Researcher: A loop proline sits amid the nanobody contacts on this target, a DUF4326 domain-containing protein.

The target sequence is: MPHRVRVEGDRYHGHVPEGAIYVGRAAPGLKRSPYANPHAVDKACRACGGKVHDRAEMMELYRLHLRDHPDLVAAARRELAGHDLACWCRPDQPCHADVLLDVAAGKGP

The starting nanobody is: QVQLQESGGGLVQAGGSLRLSCTTSGFTSDIYPSSWFRQAPGEEREFVGAIDGIFGDTDYADSVKGRFTISRDNAKNTFYLQMNSLKTEDTAVYYCAKSESLTYTRLEEGYDYWGQGTQVTVSS

Co-folded model of the target and the binder:
Amino acid sequence: MPHRVRVEGDRYHGHVPEGAIYVGRAAPGLKRSPYANPHAVDKACRACGGKVHDRAEMMELYRLHLRDHPDLVAAARRELAGHDLACWCRPDQPCHADVLLDVAAGKGP
Amino acid sequence: QVQLQESGGGLVQAGGSLRLSCTTSGFTSDIYPSSWFRQAPGEEREFVGAIDGIFGDTDYADSVKGRFTISRDNAKNTFYLQMNSLKTEDTAVYYCAKSESLTYTRLEEGYDYWGQGTQVTVSS
């Protein structure tokens, strides 16, 4: 069963585990994923006119982002199904990769 | 049917500028990356630059970085290559390409649809 995995190493020398697909923002050596979250958490979110979101609110905004892009959802189901998804978030925090795992399994967004 | 058509090629003096256009048709979505490649006589086709379809992030070959700019106008189904400070070594046939993978690549094998090419000749 596919899982969310954390990028290995530090932020300047990150390695995506073998078989996993990176879904995060740009970092040294890692280009921004087409599945990256456009919404900020705990700081001013440019996509939302500077409003500050907590994590639960950010998660719902990411679901709405996917609902507004059914072609991106279809692509996620083709490309991400069966793969672990890599991001930088701590394992104990919800993140957009959790939404993508559900979408790739045919649920949601 | 998916089609790509380059335009805007021609003869230009070194130091000059030229803008290439790639008009696309037959695509049902604009989330896929767009790219430019070029091929000089006797050389293999080489990557020039790409723009991703979701965020508009760009990537460029080192040889053109700072001189060339990719942009897009999805309302016109067109993407562009603005070429400034042209050098004689920029002389090539320029090809536009589109992928059905969301992640762009510098490899020509990663692109599914190609234009016929347009000649750019930079004279000294």

How do they meet?

Modeller: That proline is P34, and the binder's I54 and F55 in CDR2 and L102 in CDR3 all rest against it, while CDR1 faces a target helix. Numbering runs sequentially along each chain, without an antibody scheme. All structures and binding effects here are computed predictions, not measurements.

Researcher: I need a binder at least as good as the starting design. Does F55→Y clear that bar?

Modeller: No, it is predicted to fall far short. The binder's F55 lies against target loop residues R32, P34 and A36, and with tyrosine there is no reliable model of the complex. The added hydroxyl may lack room or a hydrogen-bond partner.

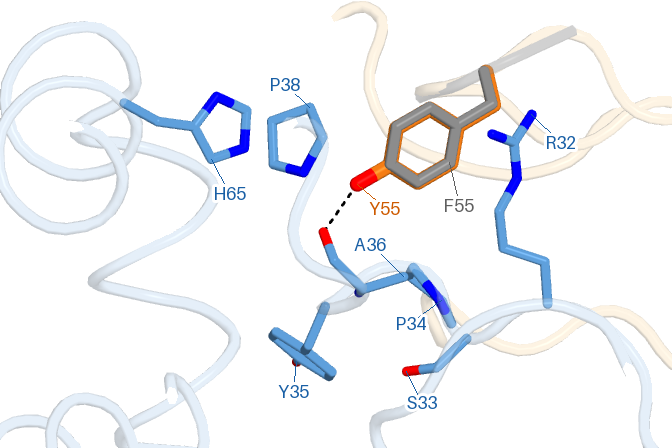
F55→Y near target R32, P34 and A36, with the old side chain gray, the new one orange and target residues blue. In every panel, a dashed line is a polar contact in that particular model; a bond that most other predictions lack is treated as absent in the text.

Researcher: Is I31→V in CDR1 likely to gain or lose affinity?

Modeller: It is expected to lose affinity. Isoleucine leans on the target's helical D71. Valine is a carbon smaller and might reach less well, but its placement is too uncertain to tell.

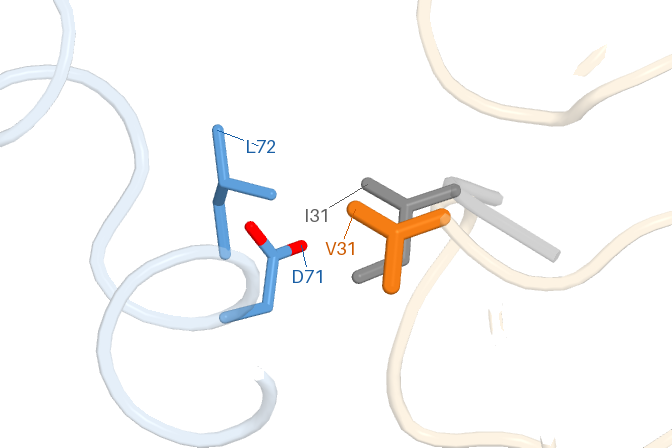
I31→V beside target D71 and L72.

Researcher: Does S29→P tend to improve or spoil binding?

Modeller: It is predicted to spoil it badly. S29 in CDR1 touches the target's D71 and hydrogen-bonds to it, whereas the proline design has no dependable bound structure. Proline has neither a hydroxyl nor a backbone NH to donate, and it may also distort the loop.

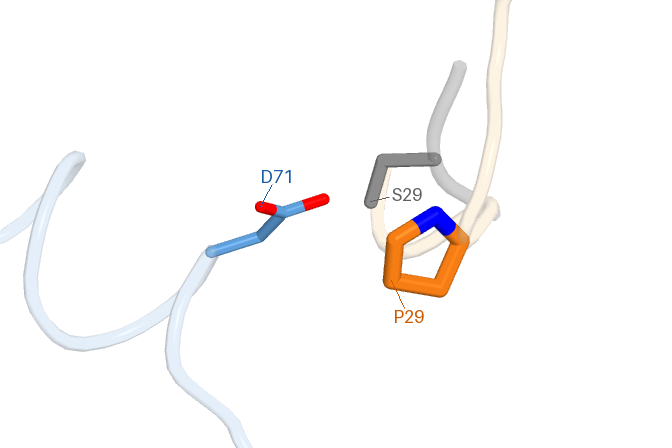
S29→P beside target D71.

Researcher: Does D52→E in CDR2 at least match the starting design?

Modeller: Yes, and in the predictions it surpasses it. Aspartate makes no lasting target contact, while the longer glutamate just grazes the target's P34. So faint a touch does not really explain the gain. The E52 design becomes the current lead.

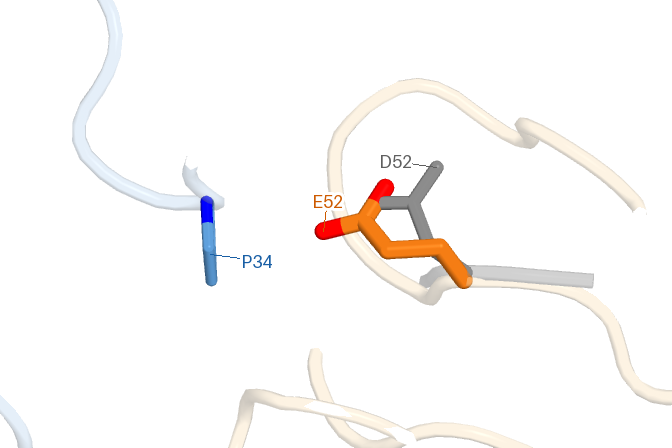
D52→E near target P34.

Researcher: Would D57→S gain or lose affinity against that lead?

Modeller: A large loss is predicted. D57 in CDR2 forms a salt bridge with the target's R32, which neutral serine cannot replace. That probably accounts for the drop, though the new design cannot be placed with confidence.

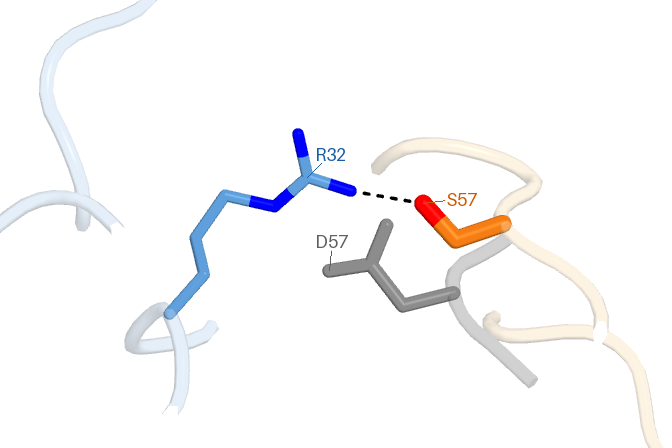
D57→S beside target R32.

Researcher: Does F55→I improve binding or spoil it?

Modeller: It severely spoils predicted binding. The ring that meets target R32, P34 and A36 is gone, and no trustworthy arrangement emerges. Isoleucine is hydrophobic too, but its branched shape presumably cannot stand in for a flat face.

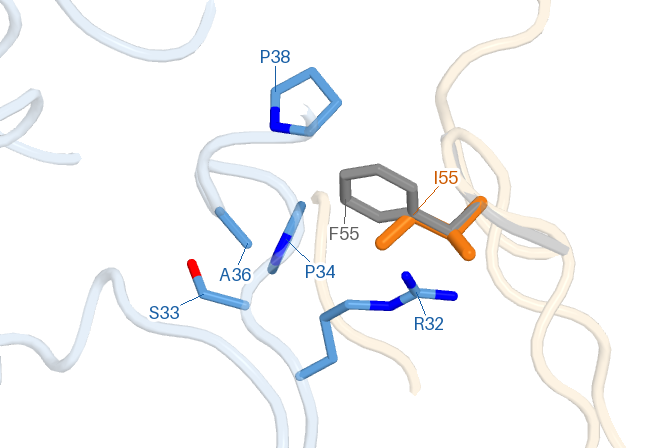
F55→I laid onto the earlier design's pose, near target R32, P34 and A36.

Researcher: Is F55→M at least as good as the current lead?

Modeller: No, its computed binding falls far short, and its contacts are unresolved. Methionine is flexible, yet it fails like tyrosine and isoleucine. I infer that the target loop around R32 and P34 prefers an aromatic ring with no polar tip.

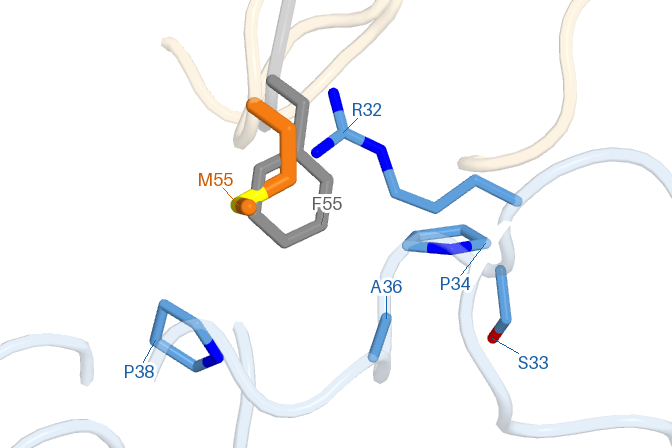
F55→M near target R32, P34 and A36.

Researcher: With E52 in the binder, is I31→V likely to gain or lose affinity?

Modeller: It is again expected to lose. Valine touches the target's D71 as isoleucine does, and the binder's E52 even settles against target P34, so the contacts do not explain the decline.

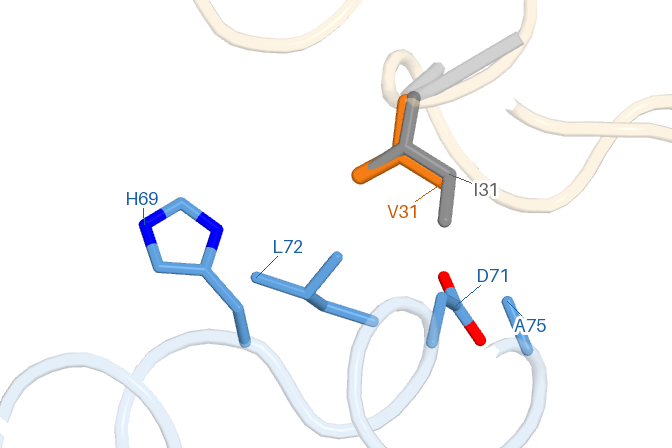
I31→V near target H69, D71, L72 and A75.

Researcher: Do I54→F and L107→R together improve or spoil binding?

Modeller: They are predicted to improve it. In the current lead, I54 touches target P34 and L72. Phenylalanine keeps both and reaches the target's H65 and H69, whose rings suit an aromatic neighbour. The binder's F55 also picks up target S33, and its D59 forms a salt bridge with target K31. Position 107 in CDR3 makes no consistent contact either way, so the ring is the more visible change, but this design cannot separate the edits. Both carry forward.

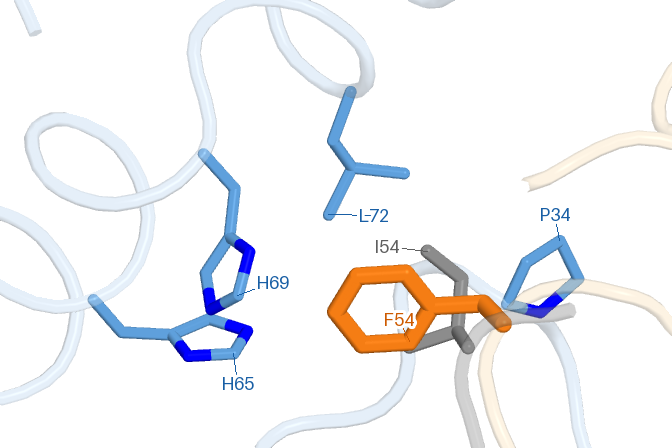
I54→F among target P34, H65, H69 and L72.

Researcher: Does L102→F clear the bar that design sets?

Modeller: No, it is predicted to miss by a wide margin. The binder's L102 nestles against target P34, Y35 and A75, between loop and helix, while its backbone hydrogen-bonds to target E79. Phenylalanine yields no convincing complex, perhaps because a rigid ring fits that space poorly.

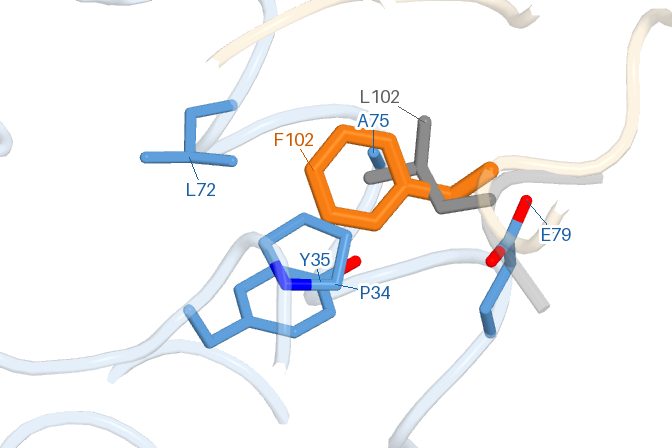
L102→F among target P34, Y35, A75 and E79.

Researcher: Assess whether F54→L gains or loses affinity.

Modeller: It loses modelled affinity. Leucine only brushes target P34, H65, H69 and L72, where phenylalanine sits snugly. The contact of binder F55 with target S33 also goes, as does the bridge from binder D59 to target K31, although binder Y104 gains a backbone hydrogen bond to K31. Since the binder keeps R107, this suggests the ring matters in its own right.

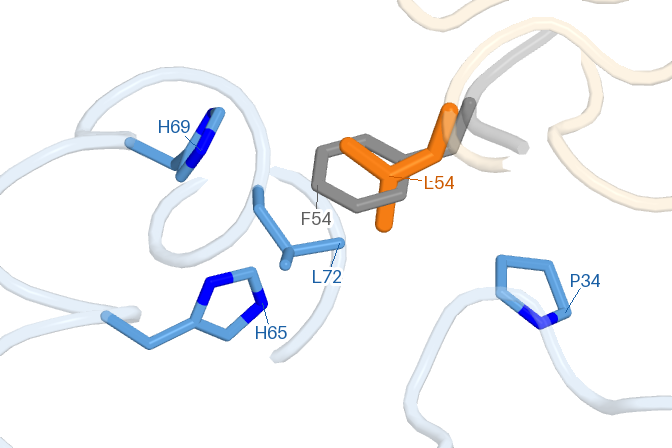
F54→L among target P34, H65, H69 and L72.

Researcher: Does L102→H with T103→H tend to help or harm binding?

Modeller: The pair is predicted to harm it greatly. In the current lead, L102 sits against target P34, Y35 and A75, and T103 skims target E79. Where the histidines would sit is unclear. A polar ring probably suits leucine's largely nonpolar niche badly, but either edit could be responsible.

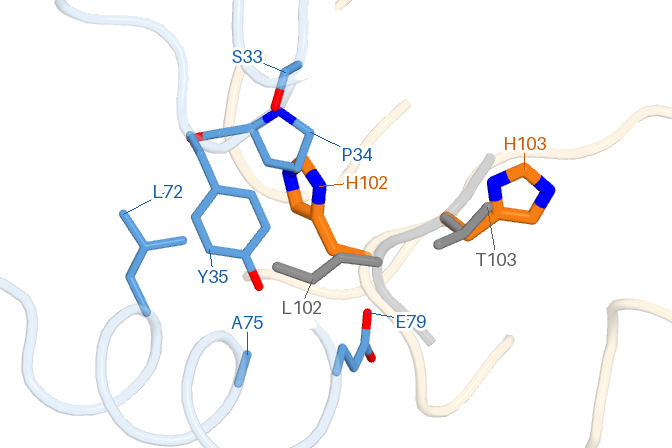
L102→H and T103→H laid onto the earlier design's pose, near target P34, Y35, A75 and E79.

Researcher: Does I31→M with Y104→F measure up to the current lead?

Modeller: No, its predicted binding is far weaker. The binder's I31 rests on target D71, and Y104 in CDR3 on target K31. One edit removes a branch and the other a hydroxyl, and with no reliable structure for the pair, I cannot assign the loss to either.

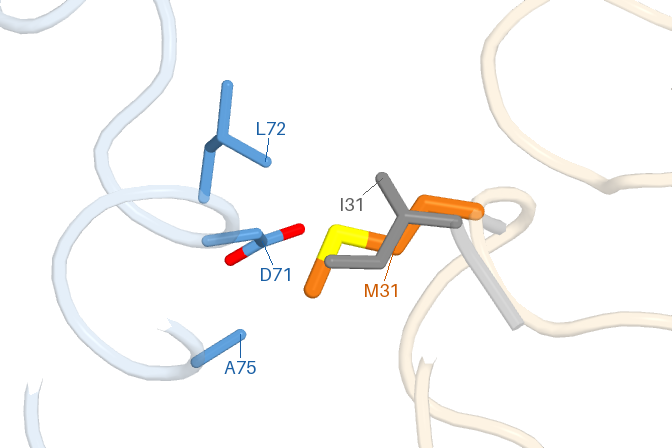
I31→M near target D71, L72 and A75.

Researcher: Is Y32→Q in CDR1 likely to gain or lose affinity?

Modeller: Likely neither; predicted affinity roughly holds. Tyrosine hydrogen-bonds to the target's R78, while glutamine finds no steady partner. The binder also loses S29's packing against target D71, F55's against target S33, and D59's bridge to target K31, while its I31 gains target L72. The contacts do not show why so little changes, but the tyrosine's bond seems dispensable. The current lead keeps Y32.

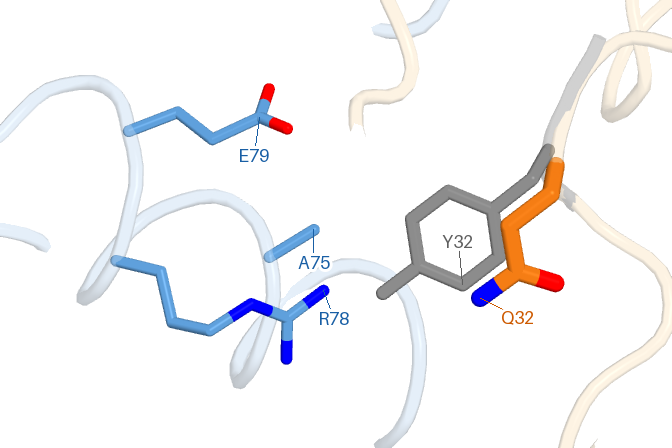
Y32→Q near target A75, R78 and E79.

Researcher: Does T103→L tend to improve or spoil binding?

Modeller: It improves computed binding. Threonine hardly reaches the target's E79, whereas leucine lies against both E79 and the target's loop residue I21. The binder's I31 also gains contact with target L72. The longer nonpolar side chain plausibly covers I21 and the carbon stem of E79. L103 joins the current lead.

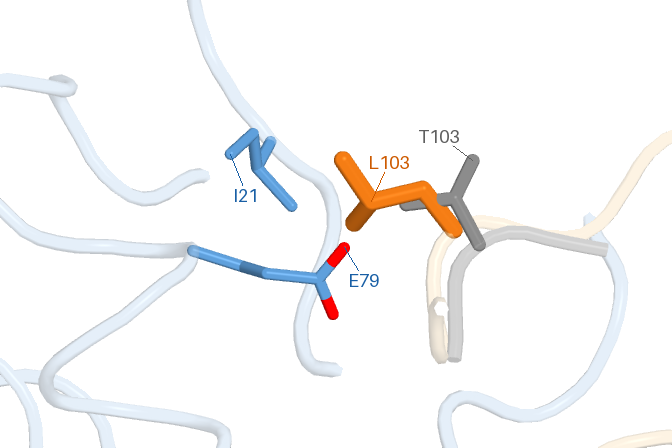
T103→L beside target I21 and E79.

Researcher: Is L103→D at least as good as that design?

Modeller: No, it is predicted to fall short. Aspartate keeps neither of leucine's contacts with target I21 and E79, and the binder's S101 loses its hydrogen bond to E79. A short acidic side chain probably offers I21 little and repels the glutamate, so L103 stays.

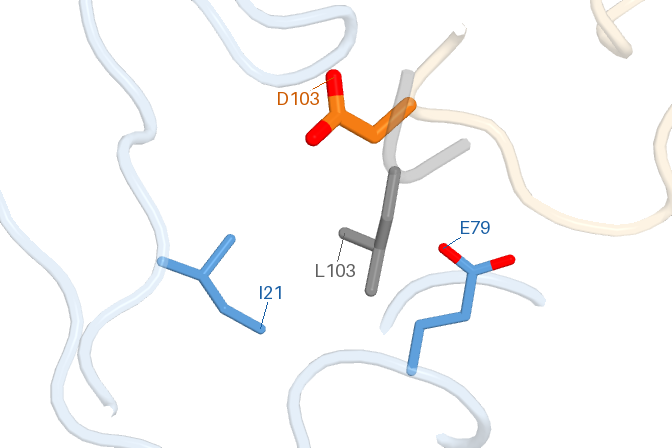
L103→D beside target I21 and E79.

Researcher: Which design ranks highest overall?

Modeller: The one carrying D52→E, I54→F, T103→L and L107→R. It is predicted to bind far better than the start, and its interface is modelled with confidence.

Its sequence is: QVQLQESGGGLVQAGGSLRLSCTTSGFTSDIYPSSWFRQAPGEEREFVGAIEGFFGDTDYADSVKGRFTISRDNAKNTFYLQMNSLKTEDTAVYYCAKSESLLYTRREEGYDYWGQGTQVTVSS

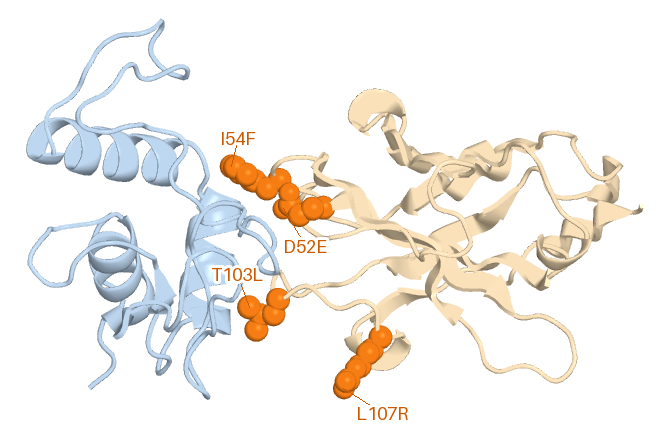
The whole final complex, with the target pale blue, the binder pale orange and side chains that differ from the start as orange spheres.

Researcher: What does this target want from a binder?

Modeller: The predictions favor closely fitted hydrophobic side chains across the target's P34 loop and the helical surface beside it. That means phenylalanine at binder position 55 against target R32 and P34, and another at 54 against target H65, H69 and L72. In CDR3, they favor leucine at 102 against target P34, Y35 and A75, and leucine at 103 over target I21 and E79. In CDR1, isoleucine at 31 is preferred to valine beside target D71 and L72.

Around that core, they favor keeping binder D57 paired with target R32 and binder S29 bonded to target D71. CDR3 adds hydrogen bonds to target R78 and E79, and rests Y104 on target K31. Binder position 52 prefers glutamate to aspartate for unclear reasons, 32 tolerates glutamine, and the value of R107 alone is unknown.

The predictions argue against tyrosine, isoleucine or methionine at binder position 55, leucine at 54, proline at 29, serine at 57 and aspartate at 103. Added bulk has to suit its site: phenylalanine is favored at 54 and strongly disfavored at 102.